Mutating a nanobody against a BON domain-containing protein

The target is a BON domain-containing protein from Bacteriovorax, possibly one domain of it.

Target sequence: MSERNIVIRSNEQVRKEIYKAVGEESGIDVHVHDGIVRLTGVVDTEESLDFIESTIRELPGVDDVENELTVKIVQ

Starting nanobody, numbered sequentially like the target: QVQLVESGGGLVQAGDSLRLSCAASGRTSSLIIMGWFRQAPGKERERVASILLKLGVTDYADSVKGRFTISRDNAKRTLYLQMNTLKPEDTAVYYCAALNTKLEMYWGQGTQVTVSS

Co-folded model of the target and the binder:
Amino acid sequence: MSERNIVIRSNEQVRKEIYKAVGEESGIDVHVHDGIVRLTGVVDTEESLDFIESTIRELPGVDDVENELTVKIVQ
Amino acid sequence: QVQLVESGGGLVQAGDSLRLSCAASGRTSSLIIMGWFRQAPGKERERVASILLKLGVTDYADSVKGRFTISRDNAKRTLYLQMNTLKPEDTAVYYCAALNTKLEMYWGQGTQVTVSS
Repeated sequence: MSERNIVIRSNEQVRKEIYKAVGEESGIDVHVHDGIVRLTGVVDTEESLDFIESTIRELPGVDDVENELTVKIVQ
Repeated sequence: QVQLVESGGGLVQAGDSLRLSCAASGRTSSLIIMGWFRQAPGKERERVASILLKLGVTDYADSVKGRFTISRDNAKRTLYLQMNTLKPEDTAVYYCAALNTKLEMYWGQGTQVTVSS
């Protein structure tokens, strides 16, 4: 049996772990359903967006990330 | 305010190893993710590796998995990239990057890595 099938985490446990990692003051809203993490919020660059998504995808209990972060328009 | 300074780049042969360092200074306690990006001539800058500082969770681009290892020394606020089995396609300027709790991105000036066949 793969270790993935042994891990039991609620949507709320995964959500709390993400907030612990990125900080609640970051302005990222986190929604979790069945190991799929949806992220919304504003970042300053597309590279920031990729940086956050790729790193969060590696957290235990995260099967996929729906990245809805948007890039801040700075003029 | 965070300042990042890379070092350790150079010219090496294919198959060689190289270790990059990134010294972080300033308000480093506010950082949540650090990592390495690279940019080859004529290409967009791409993510190479990242580490979630509080939990130690790491991520790697597919092209470097199994060859590169990201790590850090919290006592010195230094980020490392160990690059093994280097290939000519790894030739690029490598940038240290950090993201703070306000989702602001900081960049170093870059260090050149050139891999000859």

All structures and effects here are computed predictions, not experimental measurements.

1. Q: The starting nanobody is the first reference, the design to beat. Its CDR1 residue I33 rests against target F51, I52 and T55. How does I33W compare?

A: The candidate ranks worse and, like any that fails to improve, is set aside. It has no reliable predicted placement, perhaps because tryptophan is too bulky for this spot on the target helix.

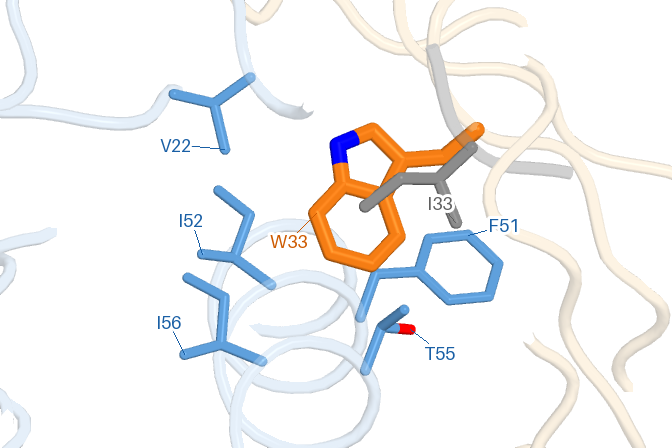
I33W beside target F51, I52 and T55, with the old side chain gray, the new one orange and target residues blue. Here and below, any dashes link polar atoms that lie close in one sampled model; the discussion ignores those that don't recur across predictions.

2. Q: Binder G35, also in CDR1, only grazes target F51. What does G35S do?

A: It ranks far worse, and the model cannot settle on a complex. Glycine's lack of a side chain may leave room that target F51 needs.

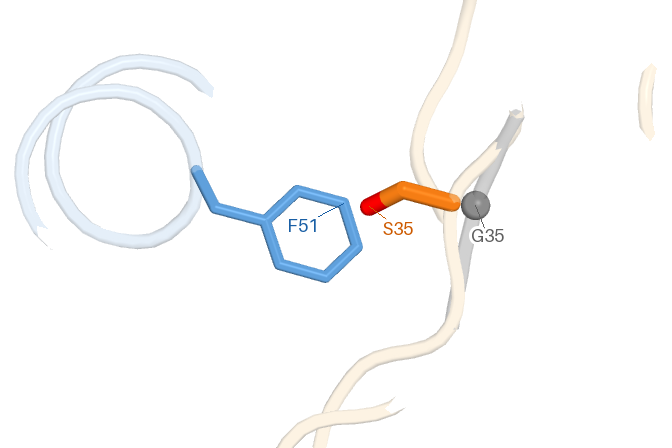
G35S laid onto the earlier design's pose, with target F51.

3. Q: In CDR3, binder L99 lies against target F51 and I52. How does L99Y fare?

A: Far worse than the reference, with no dependable binding arrangement. This hydrophobic patch probably suits leucine better than a larger ring with a polar tip.

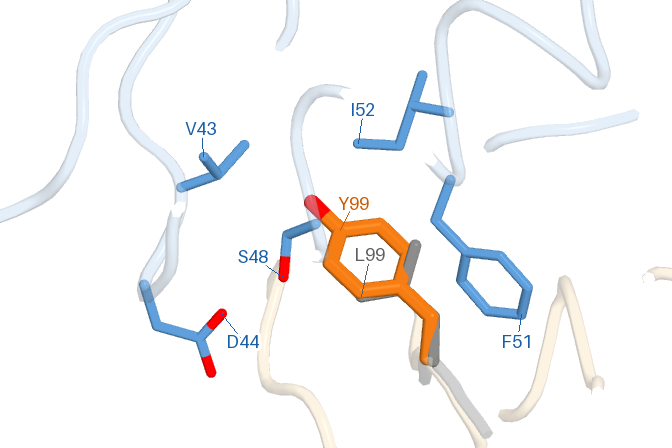
L99Y with target S48, F51 and I52.

4. Q: Binder L52, in CDR2, contacts target A21, T55 and L59. What follows from L52Q?

A: The candidate ranks better and becomes the reference. Glutamine still touches target A21 and T55 and adds a hydrogen bond to the A21 backbone, a likely source of the gain. Nearby, binder V57 picks up target L59, while binder S50 loses its hydrogen bond to target T55.

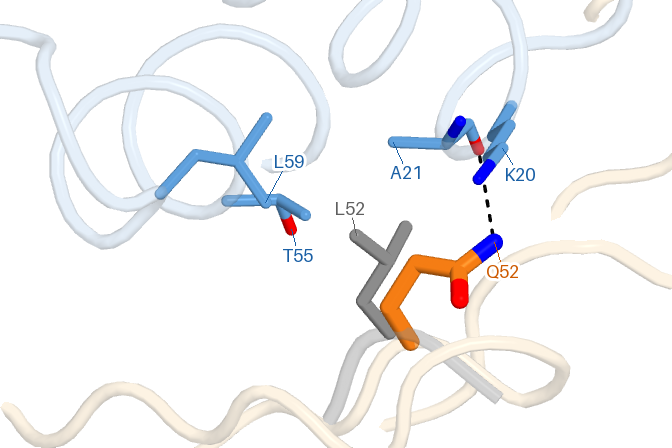
L52Q with target A21, T55 and L59.

5. Q: Binder L55, in CDR2, leans on target K20 and A21. Where does L55R rank?

A: It ranks far worse, and its position on the target is uncertain. Arginine may fit this surface less well than leucine, and it brings positive charge near target K20.

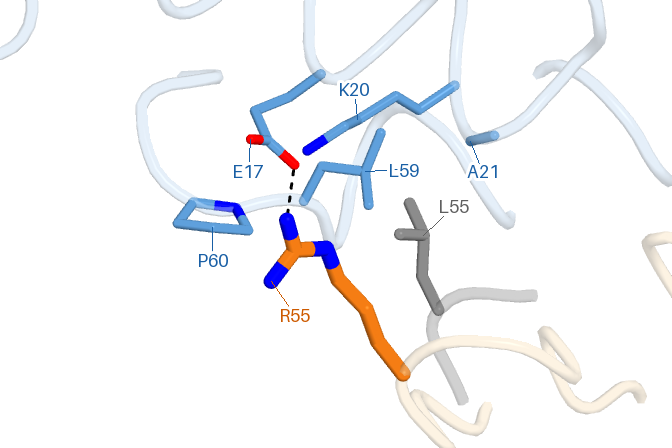
L55R with target E17, K20 and A21.

6. Q: Binder T101, in CDR3, brushes target E25 and S26. What is the effect of T101S?

A: The ranking is about the same, so the reference stays. Serine sits loosely near target V22, E25 and S26, suggesting that threonine's methyl group contributes little.

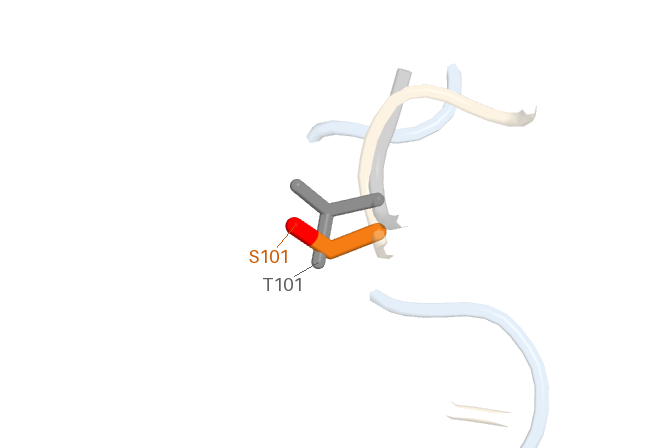
T101S, with no target residue close enough to be drawn.

7. Q: Binder G35 makes only glancing contact with target F51. How does G35F compare?

A: The candidate ranks far worse and yields no trustworthy complex. Ring stacking would need space, and the serine result already suggests there is little.

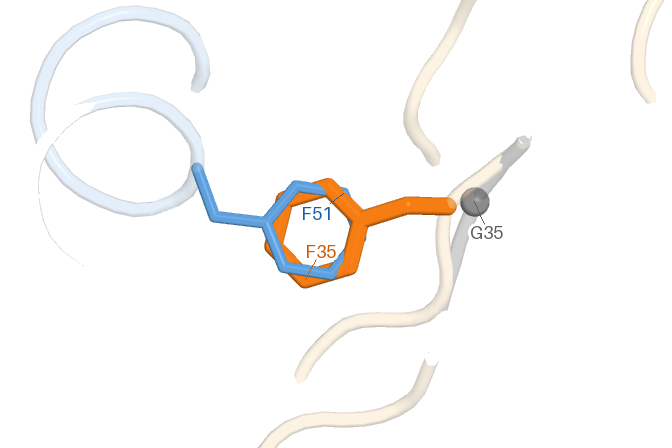
G35F laid onto the earlier design's pose, with target F51.

8. Q: Binder L55 touches target K20 and A21. What happens with L55V?

A: It ranks far worse. Valine contacts target L59 instead of K20 and A21. Being hydrophobic is evidently not enough, and leucine's reach and shape may matter.

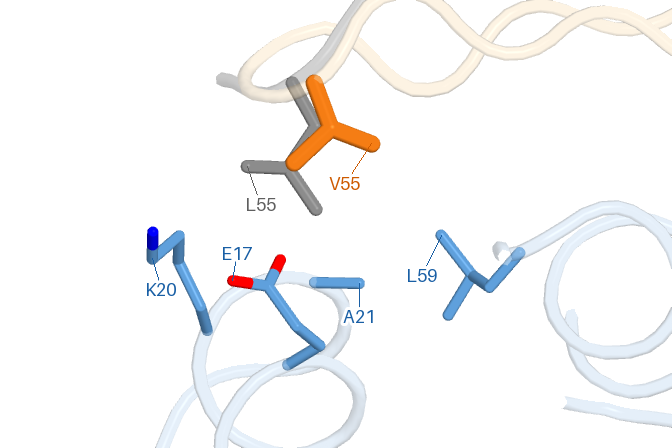
L55V with target K20, A21 and L59.

9. Q: Binder A97, in CDR3, sits against target F51. How does A97N fare?

A: Far worse, with no reliable placement. A larger, polar amide probably crowds the target's ring and finds no hydrogen-bond partner there.

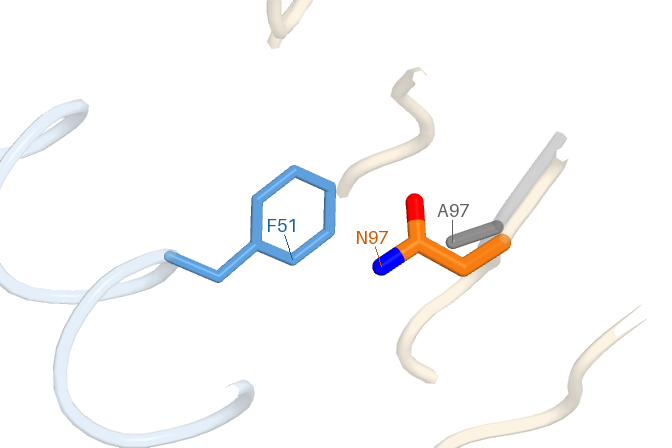
A97N with target F51.

10. Q: Binder I32, in CDR1, contacts target V22. What does I32L do?

A: It ranks about level with the reference and is not kept. Leucine makes the same contact, so the branching pattern seems unimportant here.

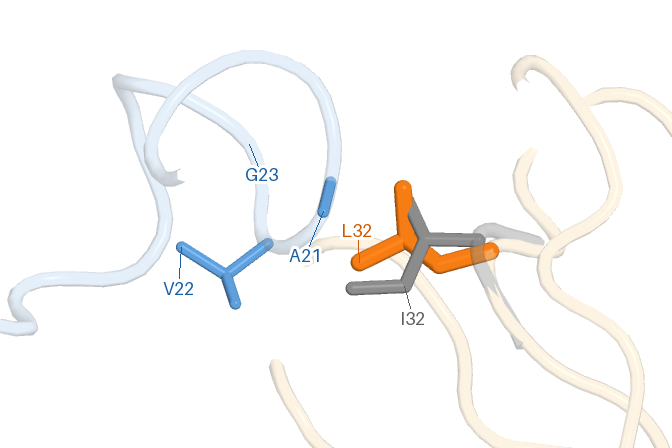
I32L with target A21, V22 and G23.

11. Q: Binder L99 meets target F51 and I52. Where does L99D rank?

A: The candidate ranks far worse, and no convincing complex emerges. Burying a charge against hydrophobic residues is costly. Together with the tyrosine result, this points to a need for a nonpolar side chain of about leucine's size.

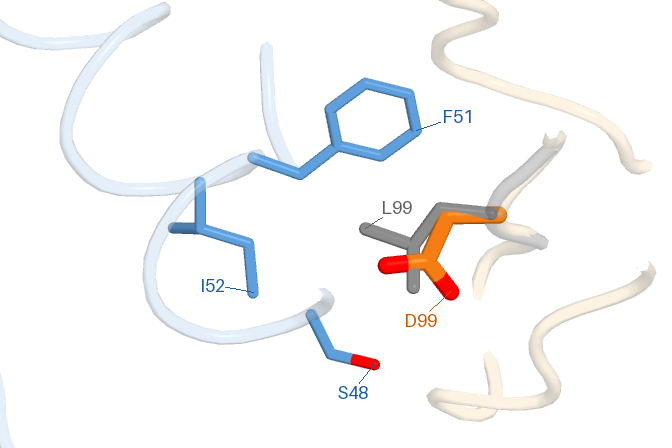
L99D laid onto the earlier design's pose, with target S48, F51 and I52.

12. Q: Binder S50, in CDR2, touches target F51. What follows from S50N?

A: It ranks better, giving a new reference that carries L52Q and S50N. Asparagine keeps the contact with target F51 and hydrogen-bonds to target S54 and T55, whose hydroxyls the longer amide presumably reaches more easily. Binder L99 also gains target S48, although binder R47 loses its salt bridge with target D50.

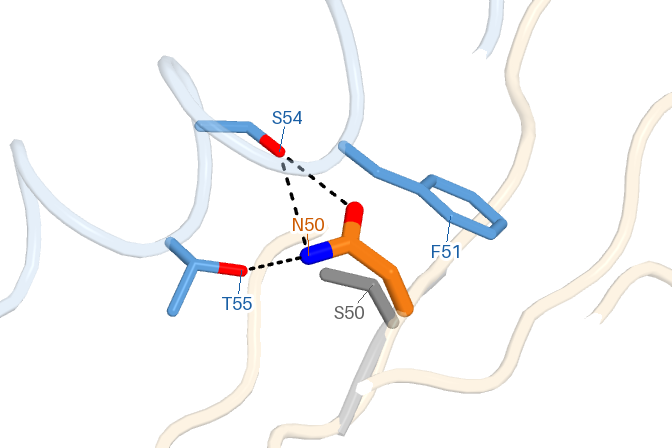
S50N with target F51, S54 and T55.

13. Q: Binder L55 still rests on target K20 and A21. How does L55K compare?

A: It ranks far worse. Lysine forms a salt bridge with target E17 but gives up leucine's contacts. As with arginine and valine, a poorer fit is plausible, and the new charge pair does not make up for the change.

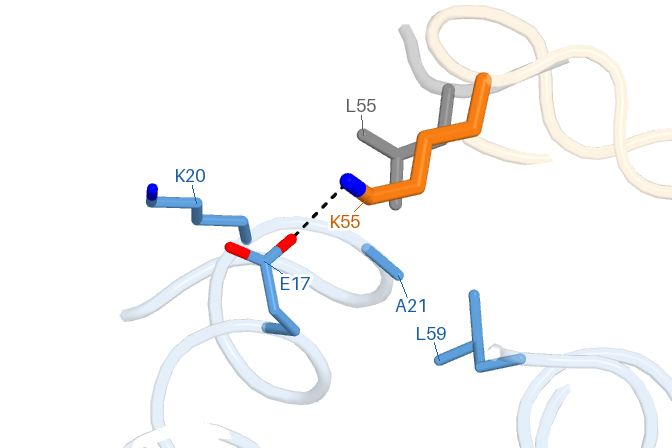
L55K with target E17, K20 and A21.

14. Q: In the present reference, binder T101 lies against target E25. What does T101S do in this setting?

A: The ranking is essentially unchanged, and threonine stays. Serine touches target E25 and hydrogen-bonds to it, but a bond at the interface's edge probably gains little over one to water.

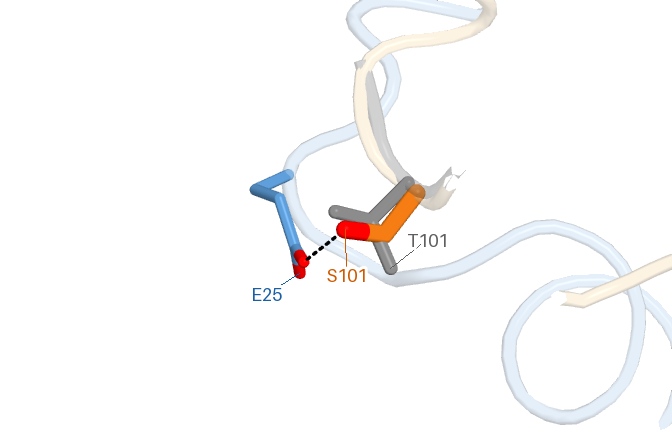
T101S with target E25.

15. Q: Binder I32 rests on target V22. How does I32T fare?

A: About the same, so it is not carried forward. Threonine keeps that contact and hydrogen-bonds to the target V22 backbone, while binder T101 and K102 gain contacts with target S26 and E25, respectively. Binder L55 loses target K20 and A21, and binder L99 loses target S48. Gains and losses may cancel.

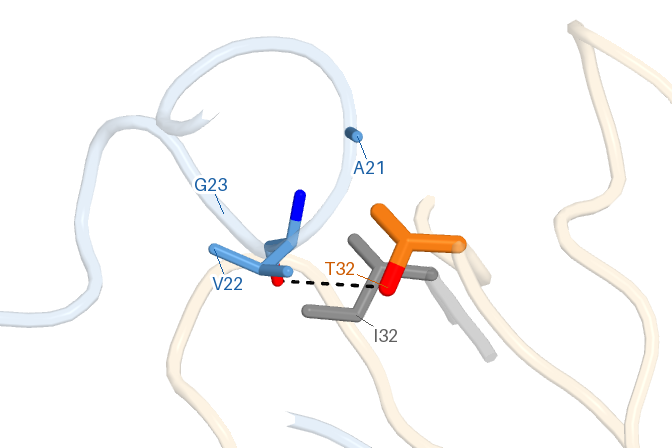
I32T with target A21, V22 and G23.

16. Q: Binder L103, in CDR3, contacts target S26, I28 and I52. What is the effect of L103G?

A: The candidate ranks about the same, and the reference stands. Glycine only skims target S26, D44 and S48, and binder L55 and L99 lose the same contacts as with I32T. The contacts do not explain this tolerance, and they caution against attributing leucine's value at binder position 55 solely to target K20 and A21.

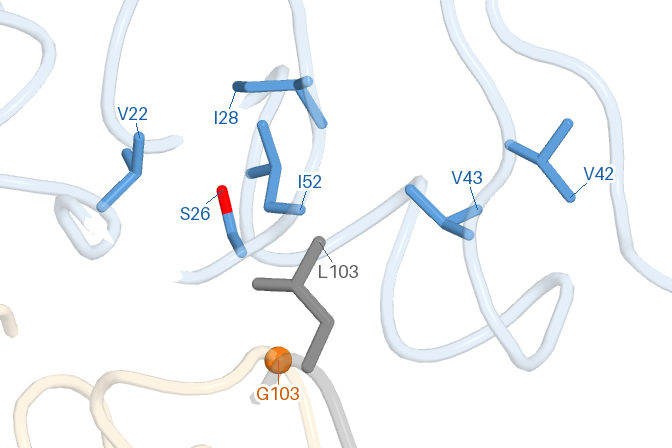
L103G with target S26, I28 and I52.

17. Q: Binder D59, in CDR2, touches target S54 and E58, with its negative charge close to that of E58. Where does D59S rank?

A: It ranks better and joins L52Q and S50N in the reference. Serine keeps both contacts without the charge, so relief of repulsion is the likely reason.

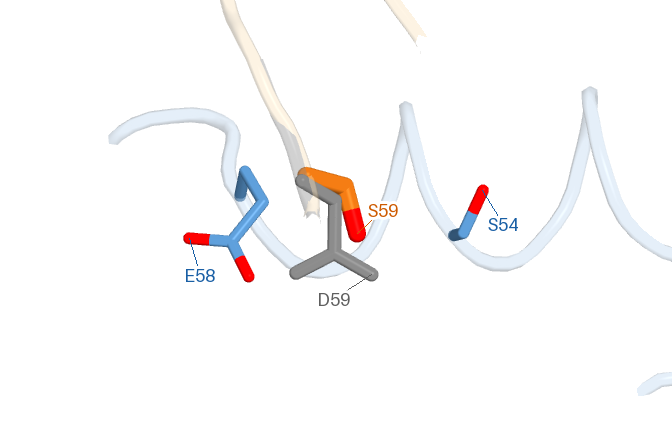
D59S with target S54 and E58.

18. Q: Binder G35 remains just within reach of target F51. What happens with G35R?

A: It ranks far worse, without a dependable placement. Small polar, aromatic and charged replacements have all fared alike, suggesting that a side chain here obstructs the target or disturbs the nanobody's own structure.

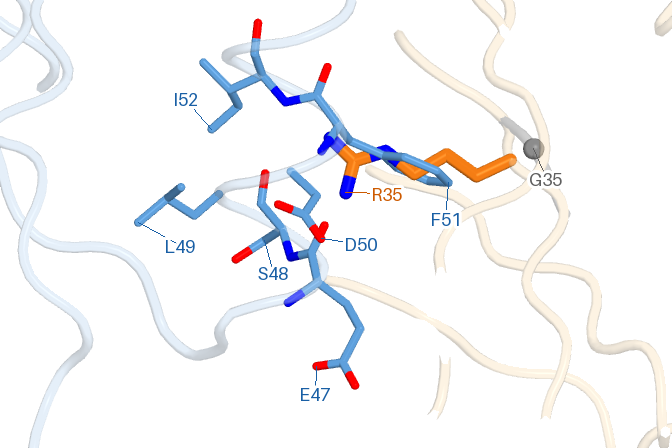
G35R laid onto the earlier design's pose, with target E47, D50 and F51.

19. Q: Binder I33 now contacts target F51 and T55. How does I33Y compare?

A: The candidate ranks far worse. Tyrosine touches target F51, I52 and T55 and hydrogen-bonds to T55, but binder N50 loses its bond to that threonine and binder Q52 loses its contact with it. Other contacts appear, so the size of the drop is not fully explained. Like tryptophan, the ring may be too large to fit without displacing its neighbors.

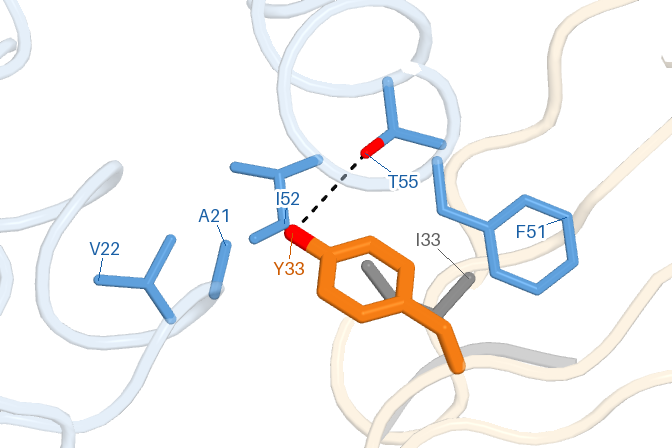
I33Y with target F51, I52 and T55.

The best design overall carries S50N, L52Q and D59S. It ranks far better than the start, and its interface is predicted with confidence.

Final sequence: QVQLVESGGGLVQAGDSLRLSCAASGRTSSLIIMGWFRQAPGKERERVANIQLKLGVTSYADSVKGRFTISRDNAKRTLYLQMNTLKPEDTAVYYCAALNTKLEMYWGQGTQVTVSS

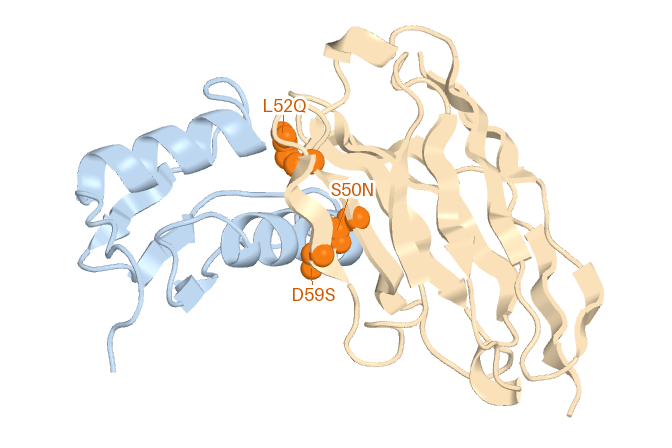
The final complex, with the target pale blue, the binder pale orange and the side chains that differ from the start as orange spheres.

For this target, the predictions favor a close, largely nonpolar fit around its F51 and I52. On the binder, that means isoleucine at 33, glycine at 35, alanine at 97 and leucine at 99. Every larger, polar or charged replacement tried at these positions ranks worse. Binder F37, R47, M105 and W107 also cover the target helix from E47 to S54, but their importance is untested.

Beside this core, the predictions favor neutral polar side chains in the binder's CDR2: asparagine at 50 to reach target S54 and T55, glutamine at 52 for the target A21 backbone, and serine at 59 next to target E58. Binder position 55, by target K20 and A21, does best with leucine. Binder positions 32, 101 and 103 tolerate the mutations tried, without benefit.

The predictions argue against crowding target F51, placing negative charge beside target E58, or giving up a well-fitting leucine or isoleucine in the core or at binder position 55 just to add a salt bridge or hydrogen bond.